# How a nanobody reads the D68 corner and the lysine-rich face of a bacterial acid protease

The target here is an acid protease from a Flavobacteriaceae bacterium, and the sequence may cover only one of its domains. The binder is a nanobody, numbered sequentially along the chain rather than by an antibody scheme. Structures and outcomes alike were computed, not measured, so "better" and "worse" below mean better and worse by prediction.

Target sequence: MKFVKKNLSKTNNTFLKDLLNKQQFVKVKLYKIKTQHLICFGSINNVKATFLIDTGASNSCISLENIDVYDLKTEGEKFEASGASDKKMEAILSKECKFKLGRFSMKKQKFVLLDLNHINSLLESQNVKKINGIIGAEFLKATKAIIDYNNLDLFLKI

Starting design: QVQLQESGGGVVGPGGSLRLACAFSGRTDGIHRMAWFRQTPGEERDFVAAISWSGGSTSYGDFVEGRFTITRDNAKNTVNLQMNFLKPEDTADYYCAATVRASRYIFKRYWGQGTQVTVSS

Structure prediction before any mutation:
Amino acid sequence: MKFVKKNLSKTNNTFLKDLLNKQQFVKVKLYKIKTQHLICFGSINNVKATFLIDTGASNSCISLENIDVYDLKTEGEKFEASGASDKKMEAILSKECKFKLGRFSMKKQKFVLLDLNHINSLLESQNVKKINGIIGAEFLKATKAIIDYNNLDLFLKI
Amino acid sequence: QVQLQESGGGVVGPGGSLRLACAFSGRTDGIHRMAWFRQTPGEERDFVAAISWSGGSTSYGDFVEGRFTITRDNAKNTVNLQMNFLKPEDTADYYCAATVRASRYIFKRYWGQGTQVTVSS
């Protein structure tokens, strides 16, 4: 009595993956951490980075303290950014940089640079490794992203 | 305008230790941070450690897990990386990097030539 139910579930997941692959989507593996957030691995300017996927964030962000680690250049003037909290944060826009998530890559991604210490403090308090950035709605929309929570996959259109 | 020279690489057995040094010279008055990165063939660079020039604040890559310590010697213009409890996966080319502040949010990165660390299994 050991295998039938598993096969049916696997068949449904295979159809989605096969369809999206034929539509020029690239699969990026997601990982669920203790706080129930979804993360994935990539790089910025050829330096490895860990990203949190946040559909509630309007813009993709990189921690301001890591500007030199990722060799990020800035453009324009600082501005105020706000999230779910009332606290306003000073932010600045990066110039275009090389960006990868798993097998997905692009040469011209911009990030909002701001302080992520509050998020990383929460993660650290739960013995979860730090994140280096957040993938937000602008990127997910631009890549027609599909998040498969059942299989923990992120599909991004080339 | 900043010249970097790494030293101290070599071959060591698992569990062993190495101490890398990075000597820097030239126009050092704008240095913001000194850092170590590593790279294996076919992979992208991985951040190892950084130390701020003012205040001496340090940060480390997650894989370091307390095994490495970055320090600086302002009198000698050197940055050192003490590497303890080395594992085969620490085998890589190790690069020193300097970040110099050109203006408030404008930085320029300088790289050394690298030094090989090999941890034989």

The starting design sat on the target in two halves. Its framework covered a strand edge: F37 and F47 rested on target V47 and V69, while E43, E44, D46 and D62 faced target lysines K48, K100 and K129. R45 paired with N46 and K48, backbone to backbone. The loops did the rest. R33 in CDR1, with T99 and R109 in CDR3, gathered around target D68. Further along CDR3, R104 lay against K78, Y105 against T74 and I92, and F107 against I67. All the substitutions below fell in CDR1 and CDR3.

## Around target D68: R33, T99 and R109

The first mutant was R33A. In the starting design, R33 formed a salt bridge with target D68 and a hydrogen bond to the backbone of E65. The substitution was predicted to be deleterious, so the starting design was kept. No trustworthy placement came out for A33, but alanine has neither the charge nor the hydrogen-bonding groups to replace those contacts, which probably explains the loss.

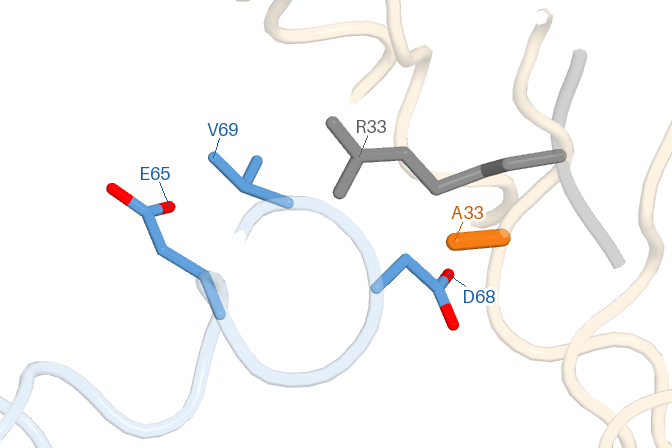
Close-up of R33A, with the old side chain in gray, the new one in orange and target residues E65, D68 and V69 in blue. Dashes in these pictures mark polar contacts in a single prediction; only those that persist from model to model count as bonds in the text.

R109G came next, at the far end of CDR3, where the R109 side chain hydrogen-bonded to the backbone of target D68. Predicted binding was reduced, and the starting design stayed in place. The new loop position could not be modelled with confidence. Glycine has no side chain to make that bond, a likely reason for the drop.

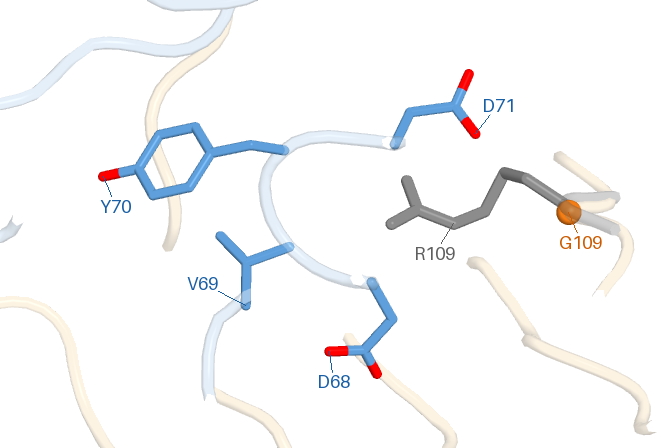
Close-up of R109G, laid onto the earlier design's pose, with target residues D68, V69, Y70 and D71.

T99Y changed a small CDR3 residue that rested against target D68. By the score, this mutant was inferior to the starting design, which carried on unchanged. Y99 had no reliable pose, so its contacts can't be read; tyrosine's much greater bulk may simply have suited this spot poorly.

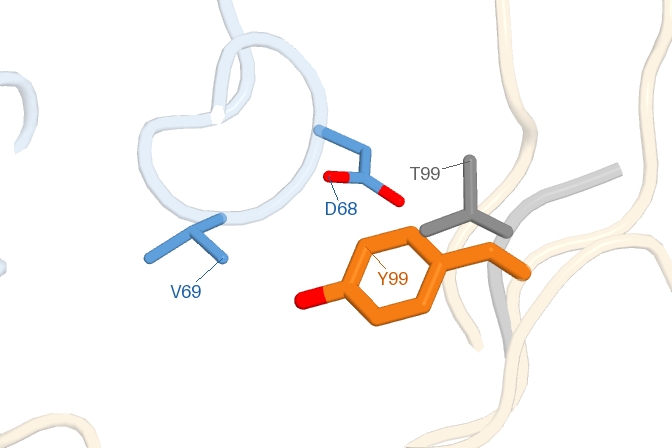
Close-up of T99Y, with target residues D68 and V69.

R33K returned to CDR1 and kept the positive charge that faced D68, at a residue that also bonded to the E65 backbone. Predicted affinity was lower, and the starting design remained the reference. K33 was not placed confidently. Charge alone seems not to have been enough, perhaps because lysine has fewer hydrogen-bonding groups than arginine.

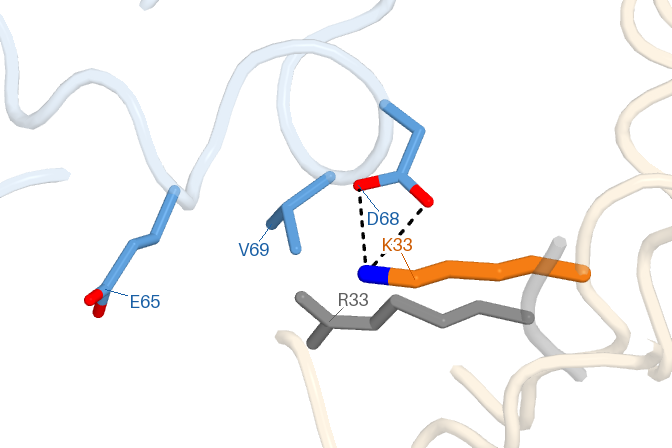
Close-up of R33K, with target residues E65, D68 and V69.

With R33L, the same arginine, with the same contacts to D68 and E65, gave way to a greasy side chain. This too was predicted to be deleterious, and the starting design was retained. The model offered no dependable view of L33, but leucine cannot pair with an acidic residue, which fits the result.

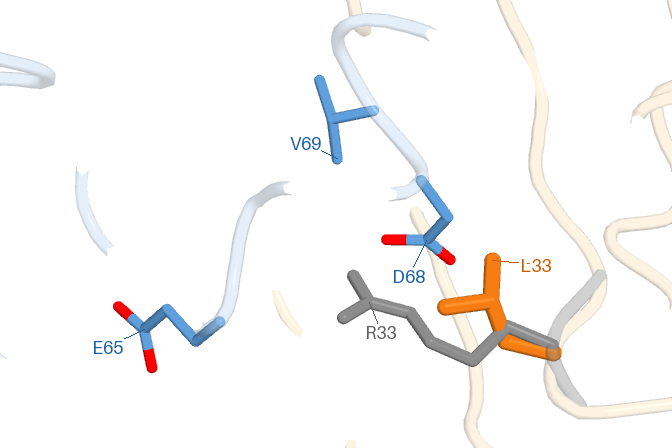
Close-up of R33L, laid onto the earlier design's pose, with target residues E65, D68 and V69.

R109Y put an aromatic ring where the arginine side chain had reached the D68 backbone. The outcome was again a reduction in predicted binding, with the starting design still the best design so far. Y109 could not be located with confidence. Tyrosine can hydrogen-bond, but it lacks arginine's positive charge, which may matter this close to an aspartate.

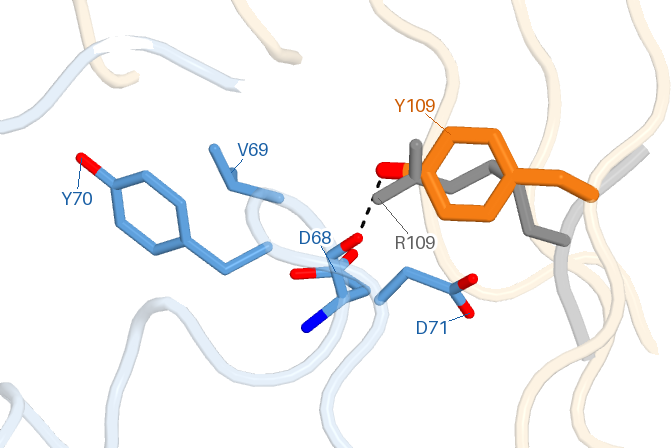
Close-up of R109Y, with target residues D68, V69, Y70 and D71.

## The CDR3 tip, with CDR1 alongside: S103, R109, H32, R104 and R33

S103G altered a residue in the middle of CDR3 that had no steady contact with the target. The mutant was far superior by the score and became the best design so far. G103 touched nothing either; the changes came from its neighbours. R104 now formed a salt bridge with target E90, and Y105 also rested on L64 and I67. A plausible reading is that glycine's flexibility let the loop settle closer.

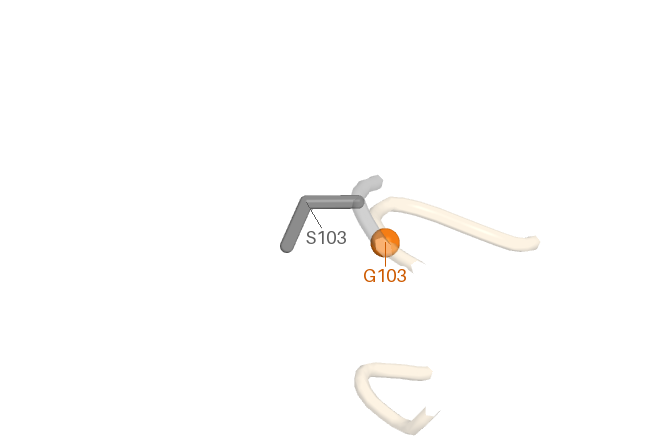
Close-up of S103G, where no target residue is close enough to be drawn.

R109M was built on that S103G design, in which R109 still bonded to the D68 backbone. It was predicted to be deleterious, so the S103G design stood. This time the new contacts were visible: M109 rested on target V69, and R33 gained a hydrogen bond to N66. Those gains evidently did not make up for the polar contact methionine cannot form.

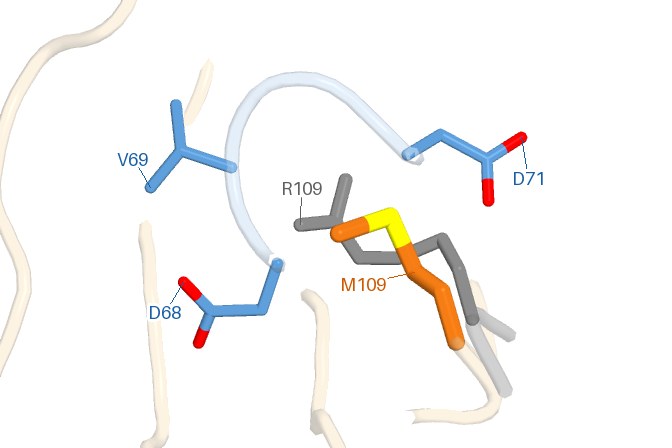
Close-up of R109M, with target residues D68, V69 and D71.

H32A, next door to R33 in CDR1, replaced a histidine that only grazed target D68. Predicted affinity was much lower, and the S103G design was kept. A32 had no reliable pose. So light a contact does not account for so large a drop, and the cause is open.

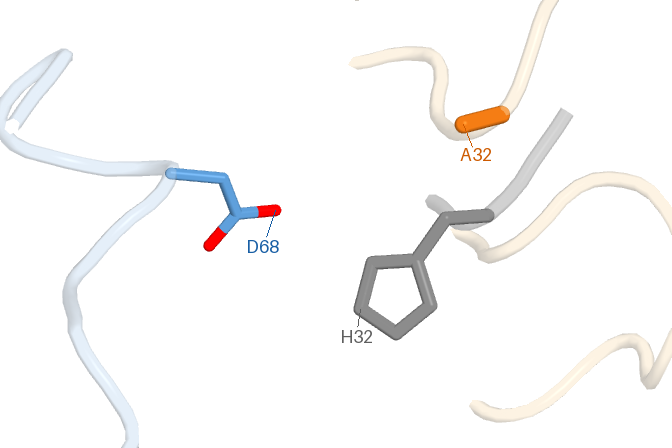
Close-up of H32A, with target residue D68.

R104I changed the arginine that now bridged to target E90 while sitting near K78, a residue of like charge. The mutant was predicted to be strongly deleterious and was set aside. I104 could not be placed with confidence. Isoleucine removes the repulsion from K78, but also any chance of pairing with E90, and the second effect probably weighed more.

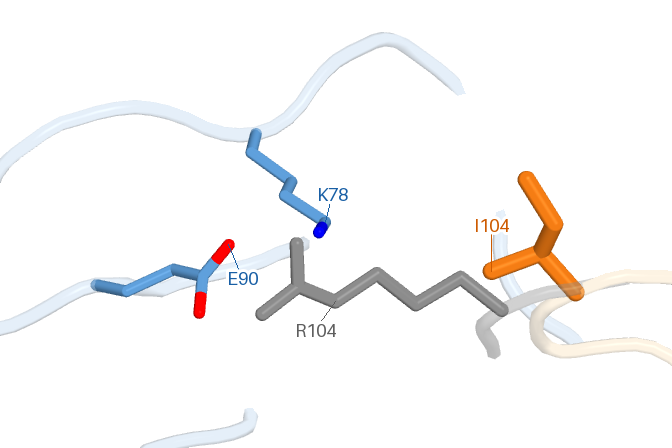
Close-up of R104I, with target residues K78 and E90.

R104Y tested the same position, between E90 and K78, with a polar aromatic. Predicted binding was reduced, and the S103G design remained the one to beat. Y104 did find partners, hydrogen-bonding to both K78 and E90 and resting on K78. The likely shortfall is charge, since a neutral tyrosine cannot form a salt bridge with E90.

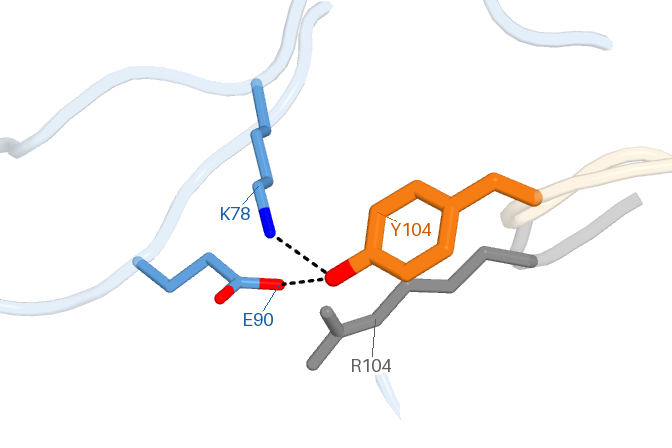
Close-up of R104Y, with target residues K78 and E90.

R33F went back to the CDR1 arginine, whose contact in the S103G design was the salt bridge with target D68. By the score the mutant was far inferior, and the S103G design was carried forward. F33 was not confidently posed. Phenylalanine offers an acidic residue no opposite charge, consistent with the loss.

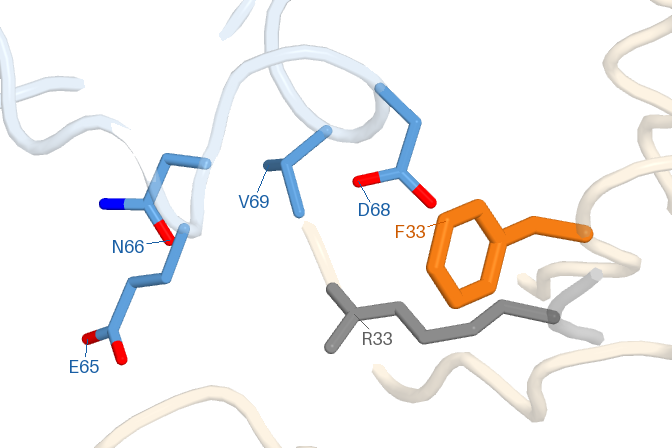
Close-up of R33F, with target residues E65, N66, D68 and V69.

## CDR3 along T74, K78 and E90, and back to D68

Y105N replaced a busy residue. Y105 rested on target L64, I67, E90 and I92, hydrogen-bonded to E90, and bonded through its backbone to T74. Even so, the substitution was predicted to be neutral, and the S103G design was kept. N105 held no steady contact, R104 lost its bridge to E90, and F107 came off I67. R109, however, gained a salt bridge with D68, which may have offset part of the loss; the contacts do not fully explain the tie.

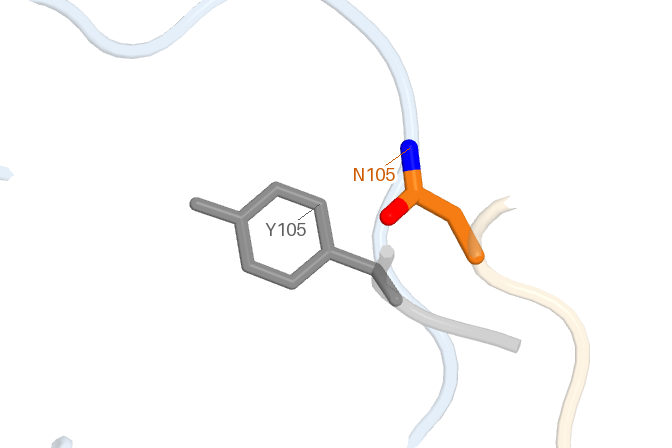
Close-up of Y105N, with the old binder laid onto the new pose and no target residue close enough to be drawn.

R104K swapped one positive residue for another at the site that bridged to target E90 beside K78. It was predicted to be beneficial, and S103G/R104K became the best design so far. K104 kept both the salt bridge and the nearby like charge. The listed contacts were the same before and after, so they do not show why lysine scored higher.

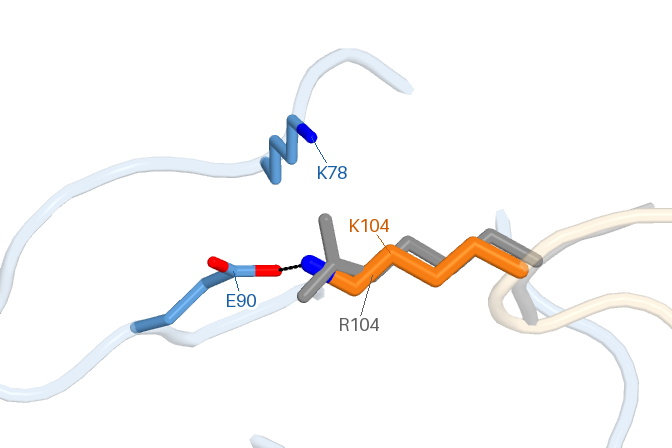
Close-up of R104K, with target residues K78 and E90.

I106H, built on S103G/R104K, changed a residue that made only slight contact with target T74. Predicted binding was essentially unchanged, and S103G/R104K was retained. H106 hydrogen-bonded to T74, and the F107 backbone bonded to K73, but T99 lost a hydrogen bond to D68. These gains and losses may roughly have cancelled.

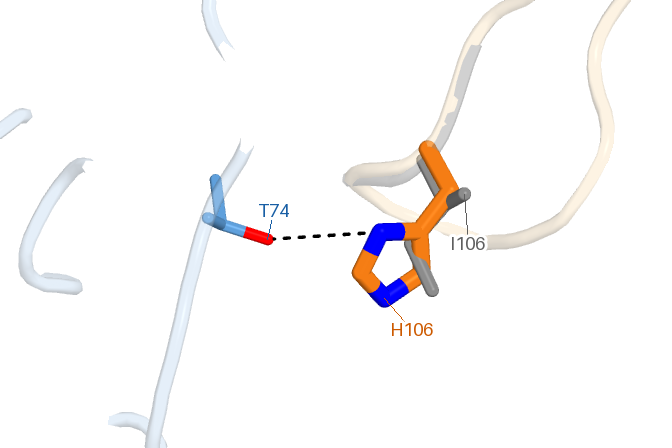
Close-up of I106H, with target residue T74.

T99S trimmed the threonine that rested on target D68 and, in this background, hydrogen-bonded to it. Predicted affinity was higher, and the mutant replaced S103G/R104K as the best design so far. S99 kept both contacts, while R33 regained its hydrogen bond to the E65 backbone. The smaller side chain may have left R33 more freedom, though that is only an inference.

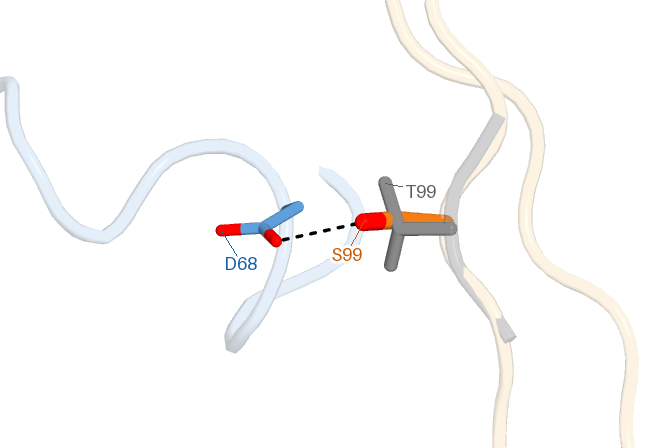
Close-up of T99S, with target residue D68.

## The final design

The overall best was T99S/S103G/R104K, predicted to be far superior to the starting design, with a confidently modelled interface.

Final design: QVQLQESGGGVVGPGGSLRLACAFSGRTDGIHRMAWFRQTPGEERDFVAAISWSGGSTSYGDFVEGRFTITRDNAKNTVNLQMNFLKPEDTADYYCAASVRAGKYIFKRYWGQGTQVTVSS

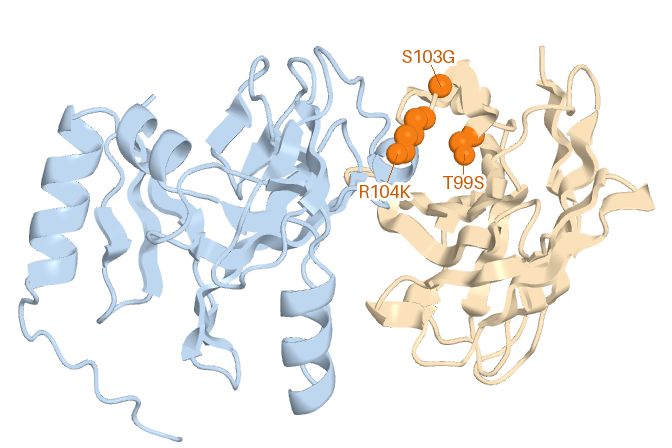
The whole final complex, with the target in pale blue, the binder in pale orange and the side chains that differ from the start as orange spheres.

## What this target wants from a binder

Around target D68, the predictions favor arginine at 33: alanine, leucine, phenylalanine and even lysine all scored lower. They also favor arginine at 109, where glycine, tyrosine and methionine fell short. Position 99 wants something small with a hydroxyl, serine over threonine, and not tyrosine. H32 is best left alone, although its contacts don't say why.

Near target E90, position 104 should carry a positive charge, with lysine preferred to arginine despite K78 close by; isoleucine and tyrosine both lost out. Glycine at 103 gave the largest predicted gain without touching the target, a reminder that a loop residue can matter through its neighbours. Positions 105 and 106 looked more tolerant, since asparagine and histidine there changed little.

The framework half was never varied, so its lessons rest on the modelled contacts alone. Acidic residues at 43, 44, 46 and 62 suit the target's lysines, and phenylalanines at 37 and 47 suit V47 and V69. The thing to avoid is giving up a charge that faces an opposite one, above all at D68 and E90.